# Side-chain replacements in a minibinder against a sulfur carrier protein

The target is the molybdopterin synthase sulfur carrier subunit from Singulisphaera.

Target sequence: MQLTIRLFALAKQKAGRPEITLELPESATVAHLRQEIARTCPELAPLVSSLMVAINSEYADDQRSIKAGEEIALIPPVSGGTPLDQRNPQTLTSLPSRF

The starting design is a helical minibinder of 94 residues: SQSISPEEFRGMIARMRSVFERAGRMTEEETKRLMREVLLDAFPGISPELLYSLADDIYFYYKLGVRNHPGDEEAAFRLFRDNMVNSITVEVLN

Predicted starting complex, target first:
């Protein structure tokens, strides 16, 4: 099945495009999706294990099966709210005046 | 080129909060239109392509929060604030 994966924020910036297209077997899970993204988009490989996956606007764990036609998004993890990311909360900042 | 003070940026975020509070009473298109108005006021030189793309992304965070945190009216706005500040910085000012 062919899938279109919507990219956000840092993931979009690293890939240089708002979406990627890839193929997966019909029985594929989110875990298989992460592996295929890392293989087909090397720019994302360092990030892909930390990106959150949403399917039809619902967070999905790695065991979730993917169906054709589902809406798939890769989202950077939340750093300063709930549910809490284990990362440094100080990465969330106000825009400096030089912007 | 774009230039915005920290106070102006916080003002933009506060106006977006007001849009999020109203979004449940509006259509997707009405909500996105208001999001674009907020962005354009904050970034008058923003390209139309980037303006529409950012509003689509902000609306996605609204949907994500509403879908995944039912009964938590602030969750969608926190997702936007925590994730989109950095994205807006990079996409608008780079």

The site on the target combines strand residues (Arg6, Ala54, Ala73, Ile75), loops (Phe8, Ala9, Asn56 to Tyr59, Pro76, Val78), a helix (Leu10, Lys12, Gln13) and the tail ending at Phe99. Nothing here was measured: all structures and effects on binding are computed.

Replacements are always in the binder. Each variant is compared with the parent sequence, the best design up to that point.

## 1. Q2S and S87D

This pair leaves predicted affinity about the same, and the parent sequence stays. Loop position 2 has no stable target contact with either residue. In helix 4, Ser87 grazes the target's Ala9 and Gln13, while Asp87 packs against Ala9 in a shifted pose, without evident gain.

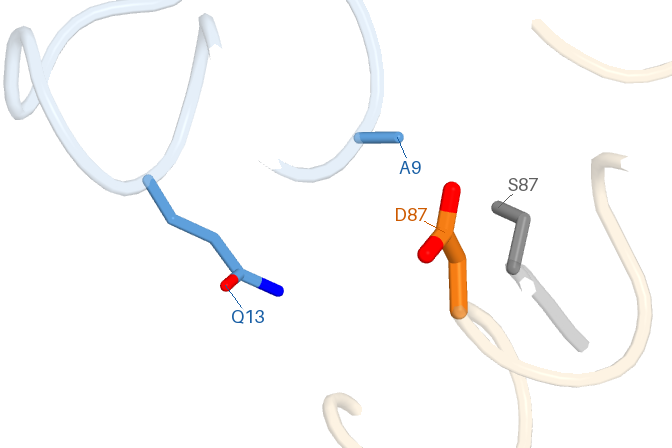
S87D beside target Ala9 and Gln13, with the old side chain gray, the new one orange and target residues blue. Here and below, any dashes link polar atoms that lie close in one sampled model; the text counts only contacts that most of the models share.

## 2. F60A and N83T

The variant is inferior by the score and is dropped. Phe60, in helix 3, rests on the target's hydrophobic Phe8, Ala73 and Ile75, whereas Asn83, in helix 4, only brushes the target. No reliable pose emerges. Losing the aromatic ring is a plausible cause, though the two replacements are not separated.

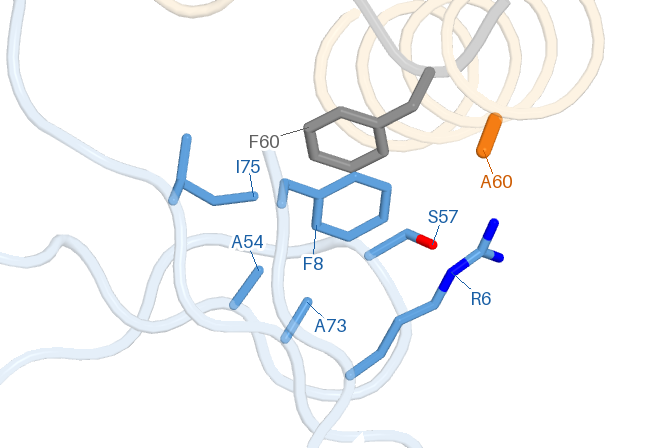
F60A near target Phe8, Ala73 and Ile75.

## 3. F60S and V90G

Predicted affinity decreases sharply, so neither replacement is kept. Serine puts a small polar group where the ring covered nonpolar surface. Glycine removes Val90's packing on target Gln13 and may destabilize helix 4. Either could explain why the pose becomes uncertain.

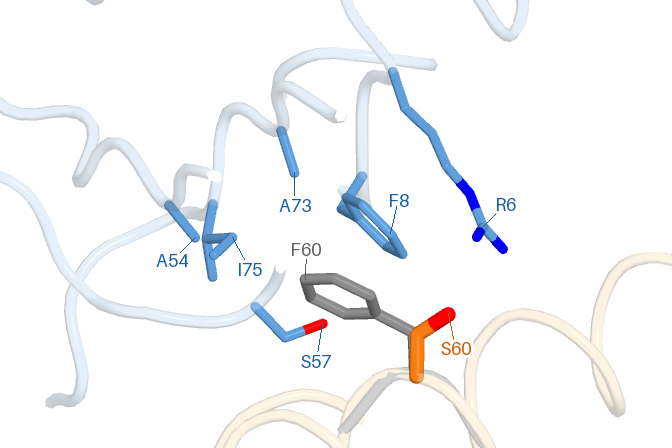
F60S laid onto the earlier design's pose, near target Phe8, Ala73 and Ile75.

## 4. R67K and L93V

The variant is level with the parent sequence by the score and is not adopted. Lys67, long and positive like arginine, keeps the hydrogen bond to the backbone of target Asn56 and the packing on Ser57 and Glu58. Val93 loses leucine's contact with target Phe99, which appears dispensable.

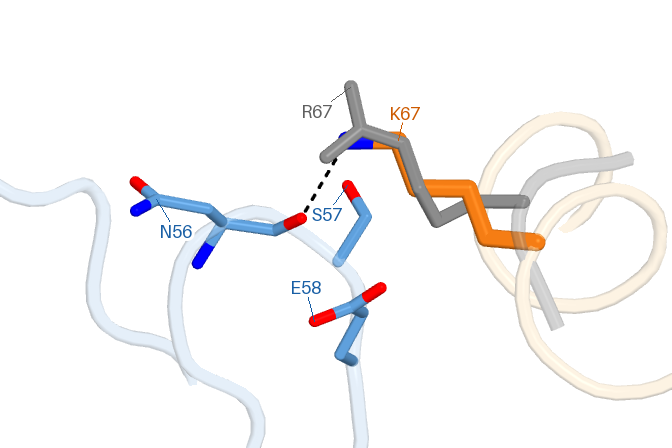
R67K beside target Asn56, Ser57 and Glu58.

## 5. F60L and Y61H

This variant is expected to be a weaker binder and is set aside. In the parent sequence, both rings pack on target Phe8 and Ile75. Leucine lacks a flat face and histidine is smaller and more polar than tyrosine, so together they may cover this patch poorly. The model finds no dependable pose.

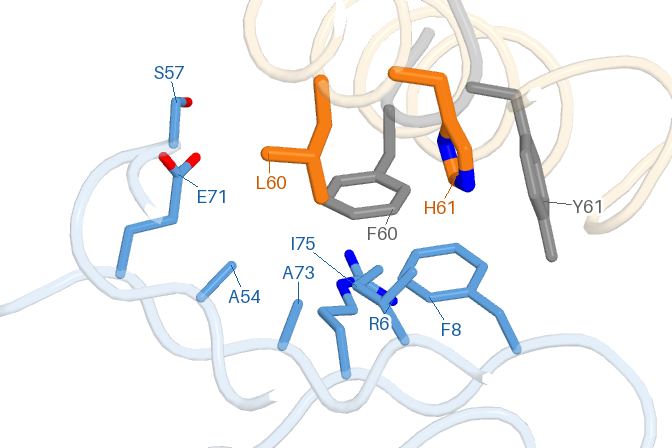
F60L and Y61H near target Phe8, Ala73 and Ile75.

## 6. S3H and F9V

Predicted affinity is essentially unchanged, and the parent sequence stands. Loop position 3 stays clear of the target. In helix 1, Val9 gives up phenylalanine's contact with target Leu95, while the pose shifts and binder Leu79 meets target Val78, perhaps compensating.

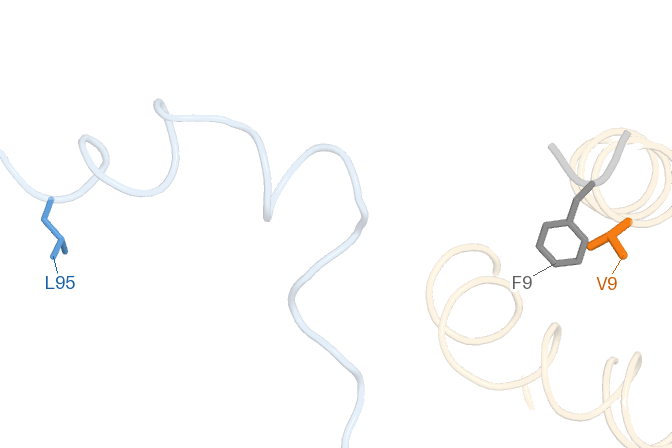
F9V near target Leu95.

## 7. K63A and N83M

Predicted affinity increases greatly, and this variant becomes the parent sequence. Lys63, in helix 3, skims target Ser57 and Glu71; alanine just touches Ser57. Met83 packs on target Ile75, Pro76 and Val78, where asparagine made only glancing contacts.

The pose shifts: binder Val90 gains packing on target Ala9 and a backbone hydrogen bond with Gln13, while binder Tyr61 leaves Ile75. This comparison alone cannot credit either replacement.

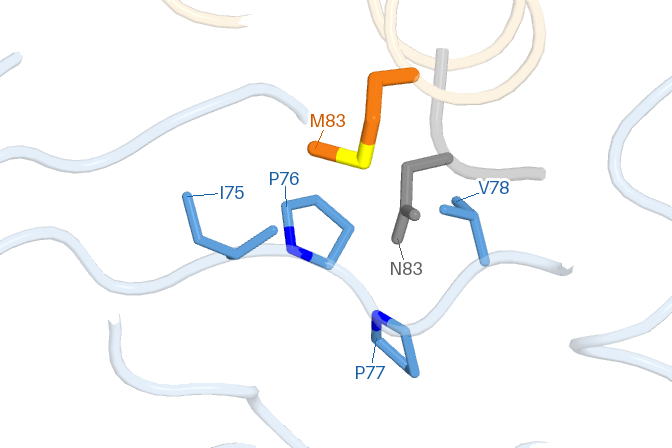
N83M beside target Ile75, Pro76, Pro77 and Val78.

## 8. Y61E and N68Q

The variant is far inferior by the score and is discarded. Glu61 still meets target Phe8, but puts a charge against the ring. In helix 3, Asn68 hydrogen-bonds to the backbone of target Ser57 and Tyr59; the longer glutamine keeps only the packing on Tyr59.

The pose shifts, pulling binder Phe60 and Met83 off Ile75 and breaking binder Arg67's salt bridge with target Glu58. Both replacements may contribute.

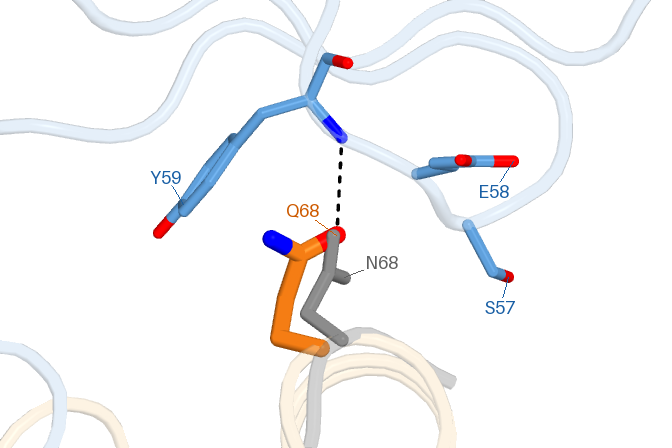
N68Q beside target Ser57, Glu58 and Tyr59.

## 9. S87D

Alone, this replacement is expected to give a much weaker binder, and serine stays. Asp87 hydrogen-bonds to the backbone of target Ala9, which serine only grazes, but the pose shifts and binder Pro6 loses target Phe99. Aspartate was tolerated alongside Q2S in variant 1, so its cost may depend on how the parent sequence sits.

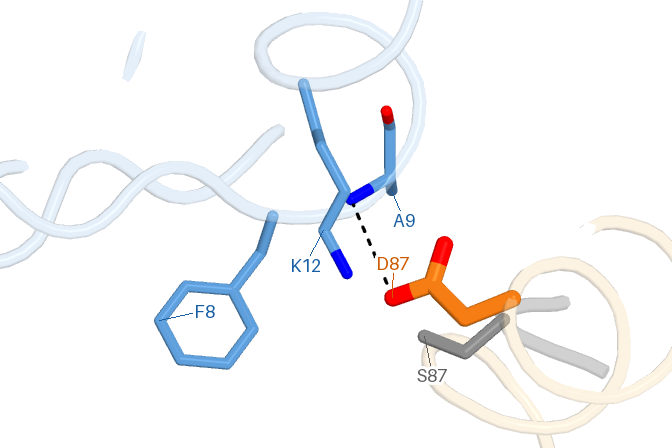
S87D near target Phe8, Ala9 and Lys12.

## 10. D57N and Y61H

Predicted affinity decreases steeply, and the pair is rejected. Asp57, in helix 3, forms salt bridges with target Arg6 and Lys12 and packs on Phe8. Neutral asparagine cannot pair with those charges, and histidine alters Tyr61's contact with Phe8. Either might account for the lack of a reliable pose.

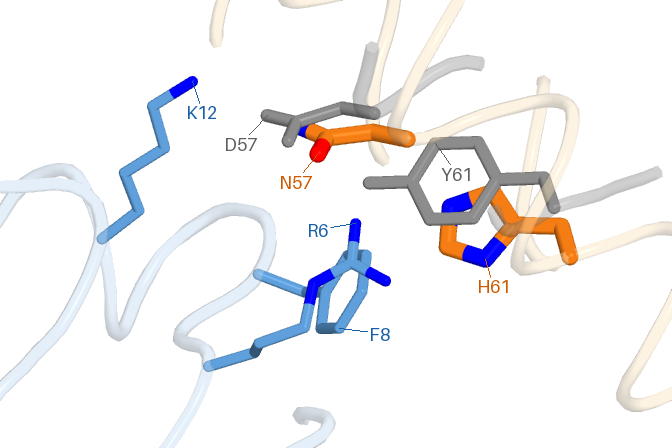
D57N and Y61H near target Arg6, Phe8 and Lys12.

## 11. L64Q

The variant is far inferior by the score, so leucine remains. Leu64, in helix 3, lies against target Ser57, Tyr59 and Ile75. With glutamine the complex cannot be placed confidently, probably because burying an amide on this largely nonpolar surface is costly.

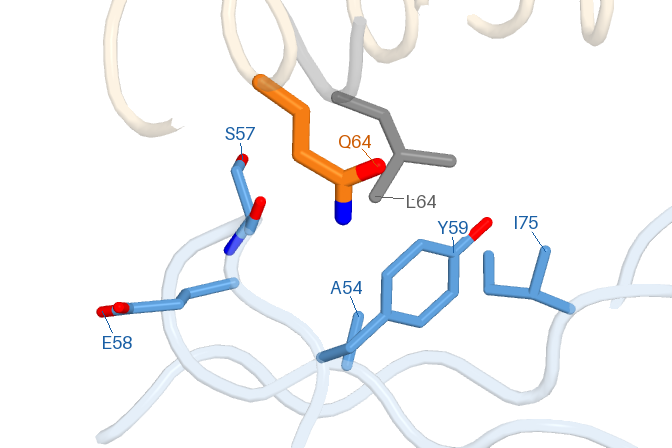
L64Q laid onto the earlier design's pose, near target Ser57, Tyr59 and Ile75.

## 12. S5L

A much weaker binder is expected, and the replacement is dropped. Ser5, in the opening loop, scarcely reaches target Phe99, yet leucine leaves the pose uncertain. The contacts do not explain so large an effect.

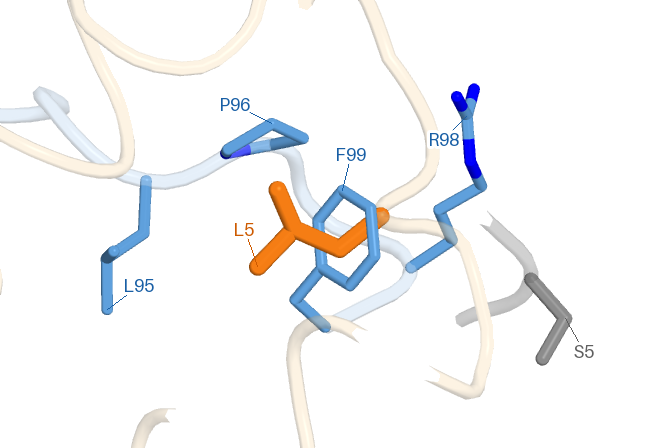
S5L laid onto the earlier design's pose, near target Leu95, Pro96, Arg98 and Phe99.

## 13. F60L and M83V

Predicted affinity decreases heavily, and the parent sequence is retained. The original residues both pack on target Ile75, with Phe60 extending to Phe8 and Ala73, and Met83 to Pro76 and Val78. No convincing pose results. Leucine may again fit poorly, and branched valine is unfavorable in a helix.

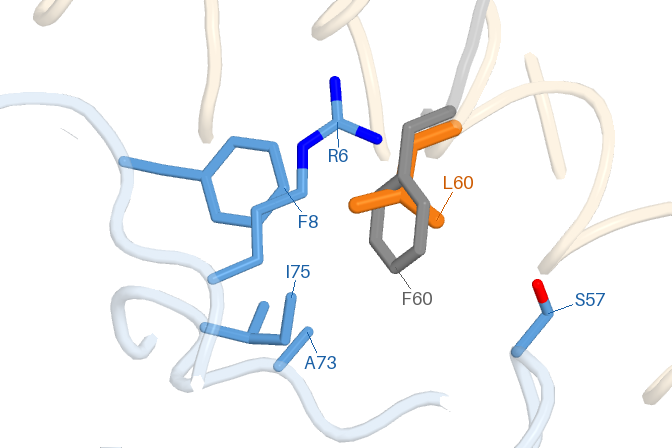
F60L laid onto the earlier design's pose, near target Phe8, Ala73 and Ile75.

## 14. M83K

This variant is far inferior by the score and is not kept. Lysine resembles methionine in length but would bring a charge to the nonpolar Ile75, Pro76 and Val78 of the target. That mismatch probably explains the unresolved pose.

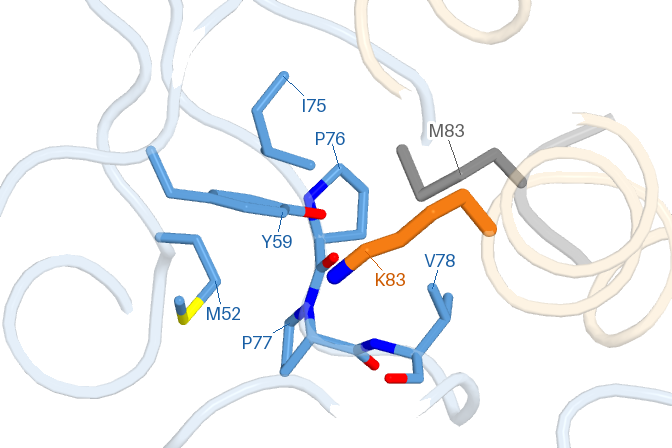
M83K laid onto the earlier design's pose, near target Ile75, Pro76 and Val78.

## 15. M83N

Restoring asparagine is expected to give a stronger binder, which becomes the parent sequence. Asn83 only brushes target Tyr59 and the three residues that methionine packed against. Elsewhere, binder Phe60 gains packing on target Ser57, and binder Glu91 on target Lys12.

A compact, neutral residue may let the surrounding interface settle better. K63A is now the only difference from the start, so the gain in variant 7 can be traced to it. Trimming lysine perhaps relieves crowding near Ser57.

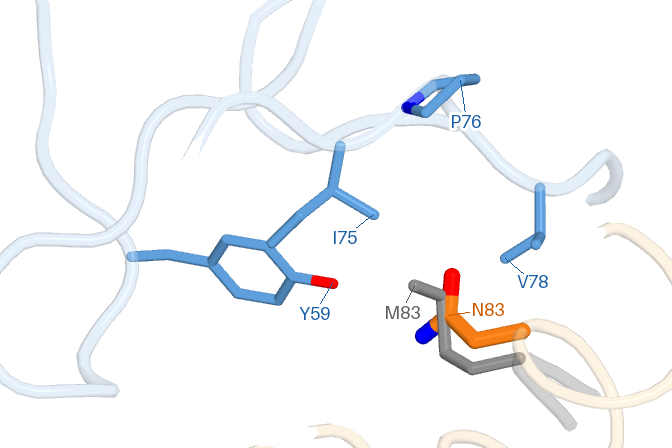
M83N beside target Tyr59, Ile75, Pro76 and Val78.

## 16. D56Y

Predicted affinity decreases by a wide margin, and aspartate stays. Asp56, in helix 3, makes a backbone hydrogen bond with target Arg6; tyrosine instead packs on Arg6 and Phe8.

The bulky ring seems to displace the binder. Binder Asp57 loses its salt bridge to Lys12, Phe60 leaves Ser57 and Leu64 leaves Ile75. New contacts with the target's tail do not compensate.

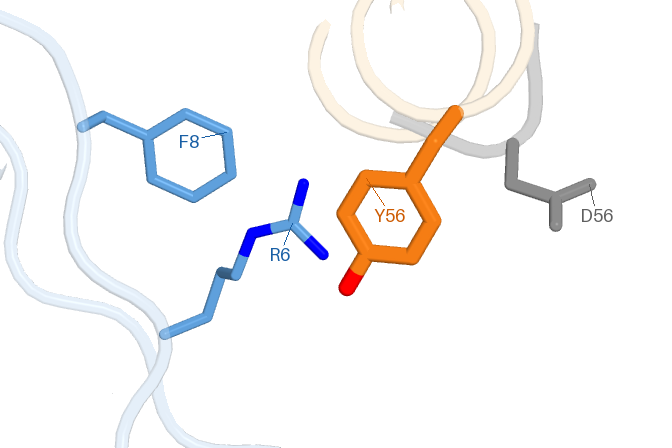
D56Y beside target Arg6 and Phe8, with the old binder laid onto the new pose.

## 17. F60Y and R81K

The variant is comparable by the score, and the parent sequence is kept. Tyr60 preserves the packing on target Phe8, Ala73 and Ile75, exchanging Ser57 for Arg6, which suggests that either ring serves. In helix 4, Arg81 packs on target Pro96, whereas lysine hydrogen-bonds to the backbone of Phe99.

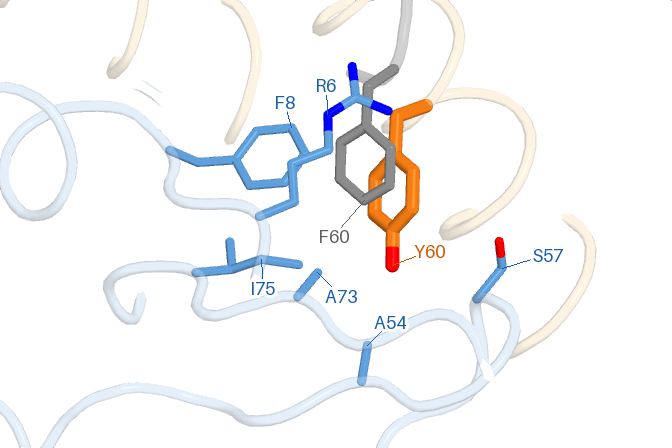
F60Y near target Arg6, Phe8, Ala73 and Ile75.

## The resulting design

Variant 15 is the best overall. It carries only K63A, has a confidently modelled interface, and is expected to be a much stronger binder than the start.

Final sequence: SQSISPEEFRGMIARMRSVFERAGRMTEEETKRLMREVLLDAFPGISPELLYSLADDIYFYYALGVRNHPGDEEAAFRLFRDNMVNSITVEVLN

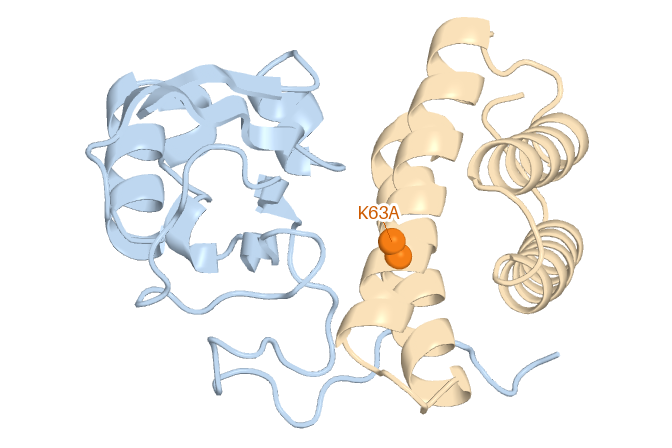
The final complex, with the target pale blue, the binder pale orange and the side chain that differs from the start as orange spheres.

## What the predictions favor

Binder helix 3 carries most of the interface. The predictions favor an aromatic ring at 60 over target Phe8, Ala73 and Ile75, hydrophobic Leu64 beside it, and a small residue at 63. They also favor keeping Asp56 and Asp57 near the target's Arg6 and Lys12, Tyr61 on Phe8, and Asn68 against the backbone of Ser57 and Tyr59. Evidence for 57, 60, 61 and 68 comes only from paired replacements. Position 67 appears to accept arginine or lysine.

In helix 4, compact, neutral Asn83 and Ser87 are preferred, while Val90 and Glu91 meet the target's helix at Gln13 and Lys12. Contacts from binder positions 9 and 93 to the target's tail look expendable.

The changes to avoid are bulk at 56, a polar amide at 64, lysine at 63 or 83, aspartate at 87 once Ala63 is present, and leucine at 5. Extra local contact can lower predicted affinity when it disturbs the fit elsewhere.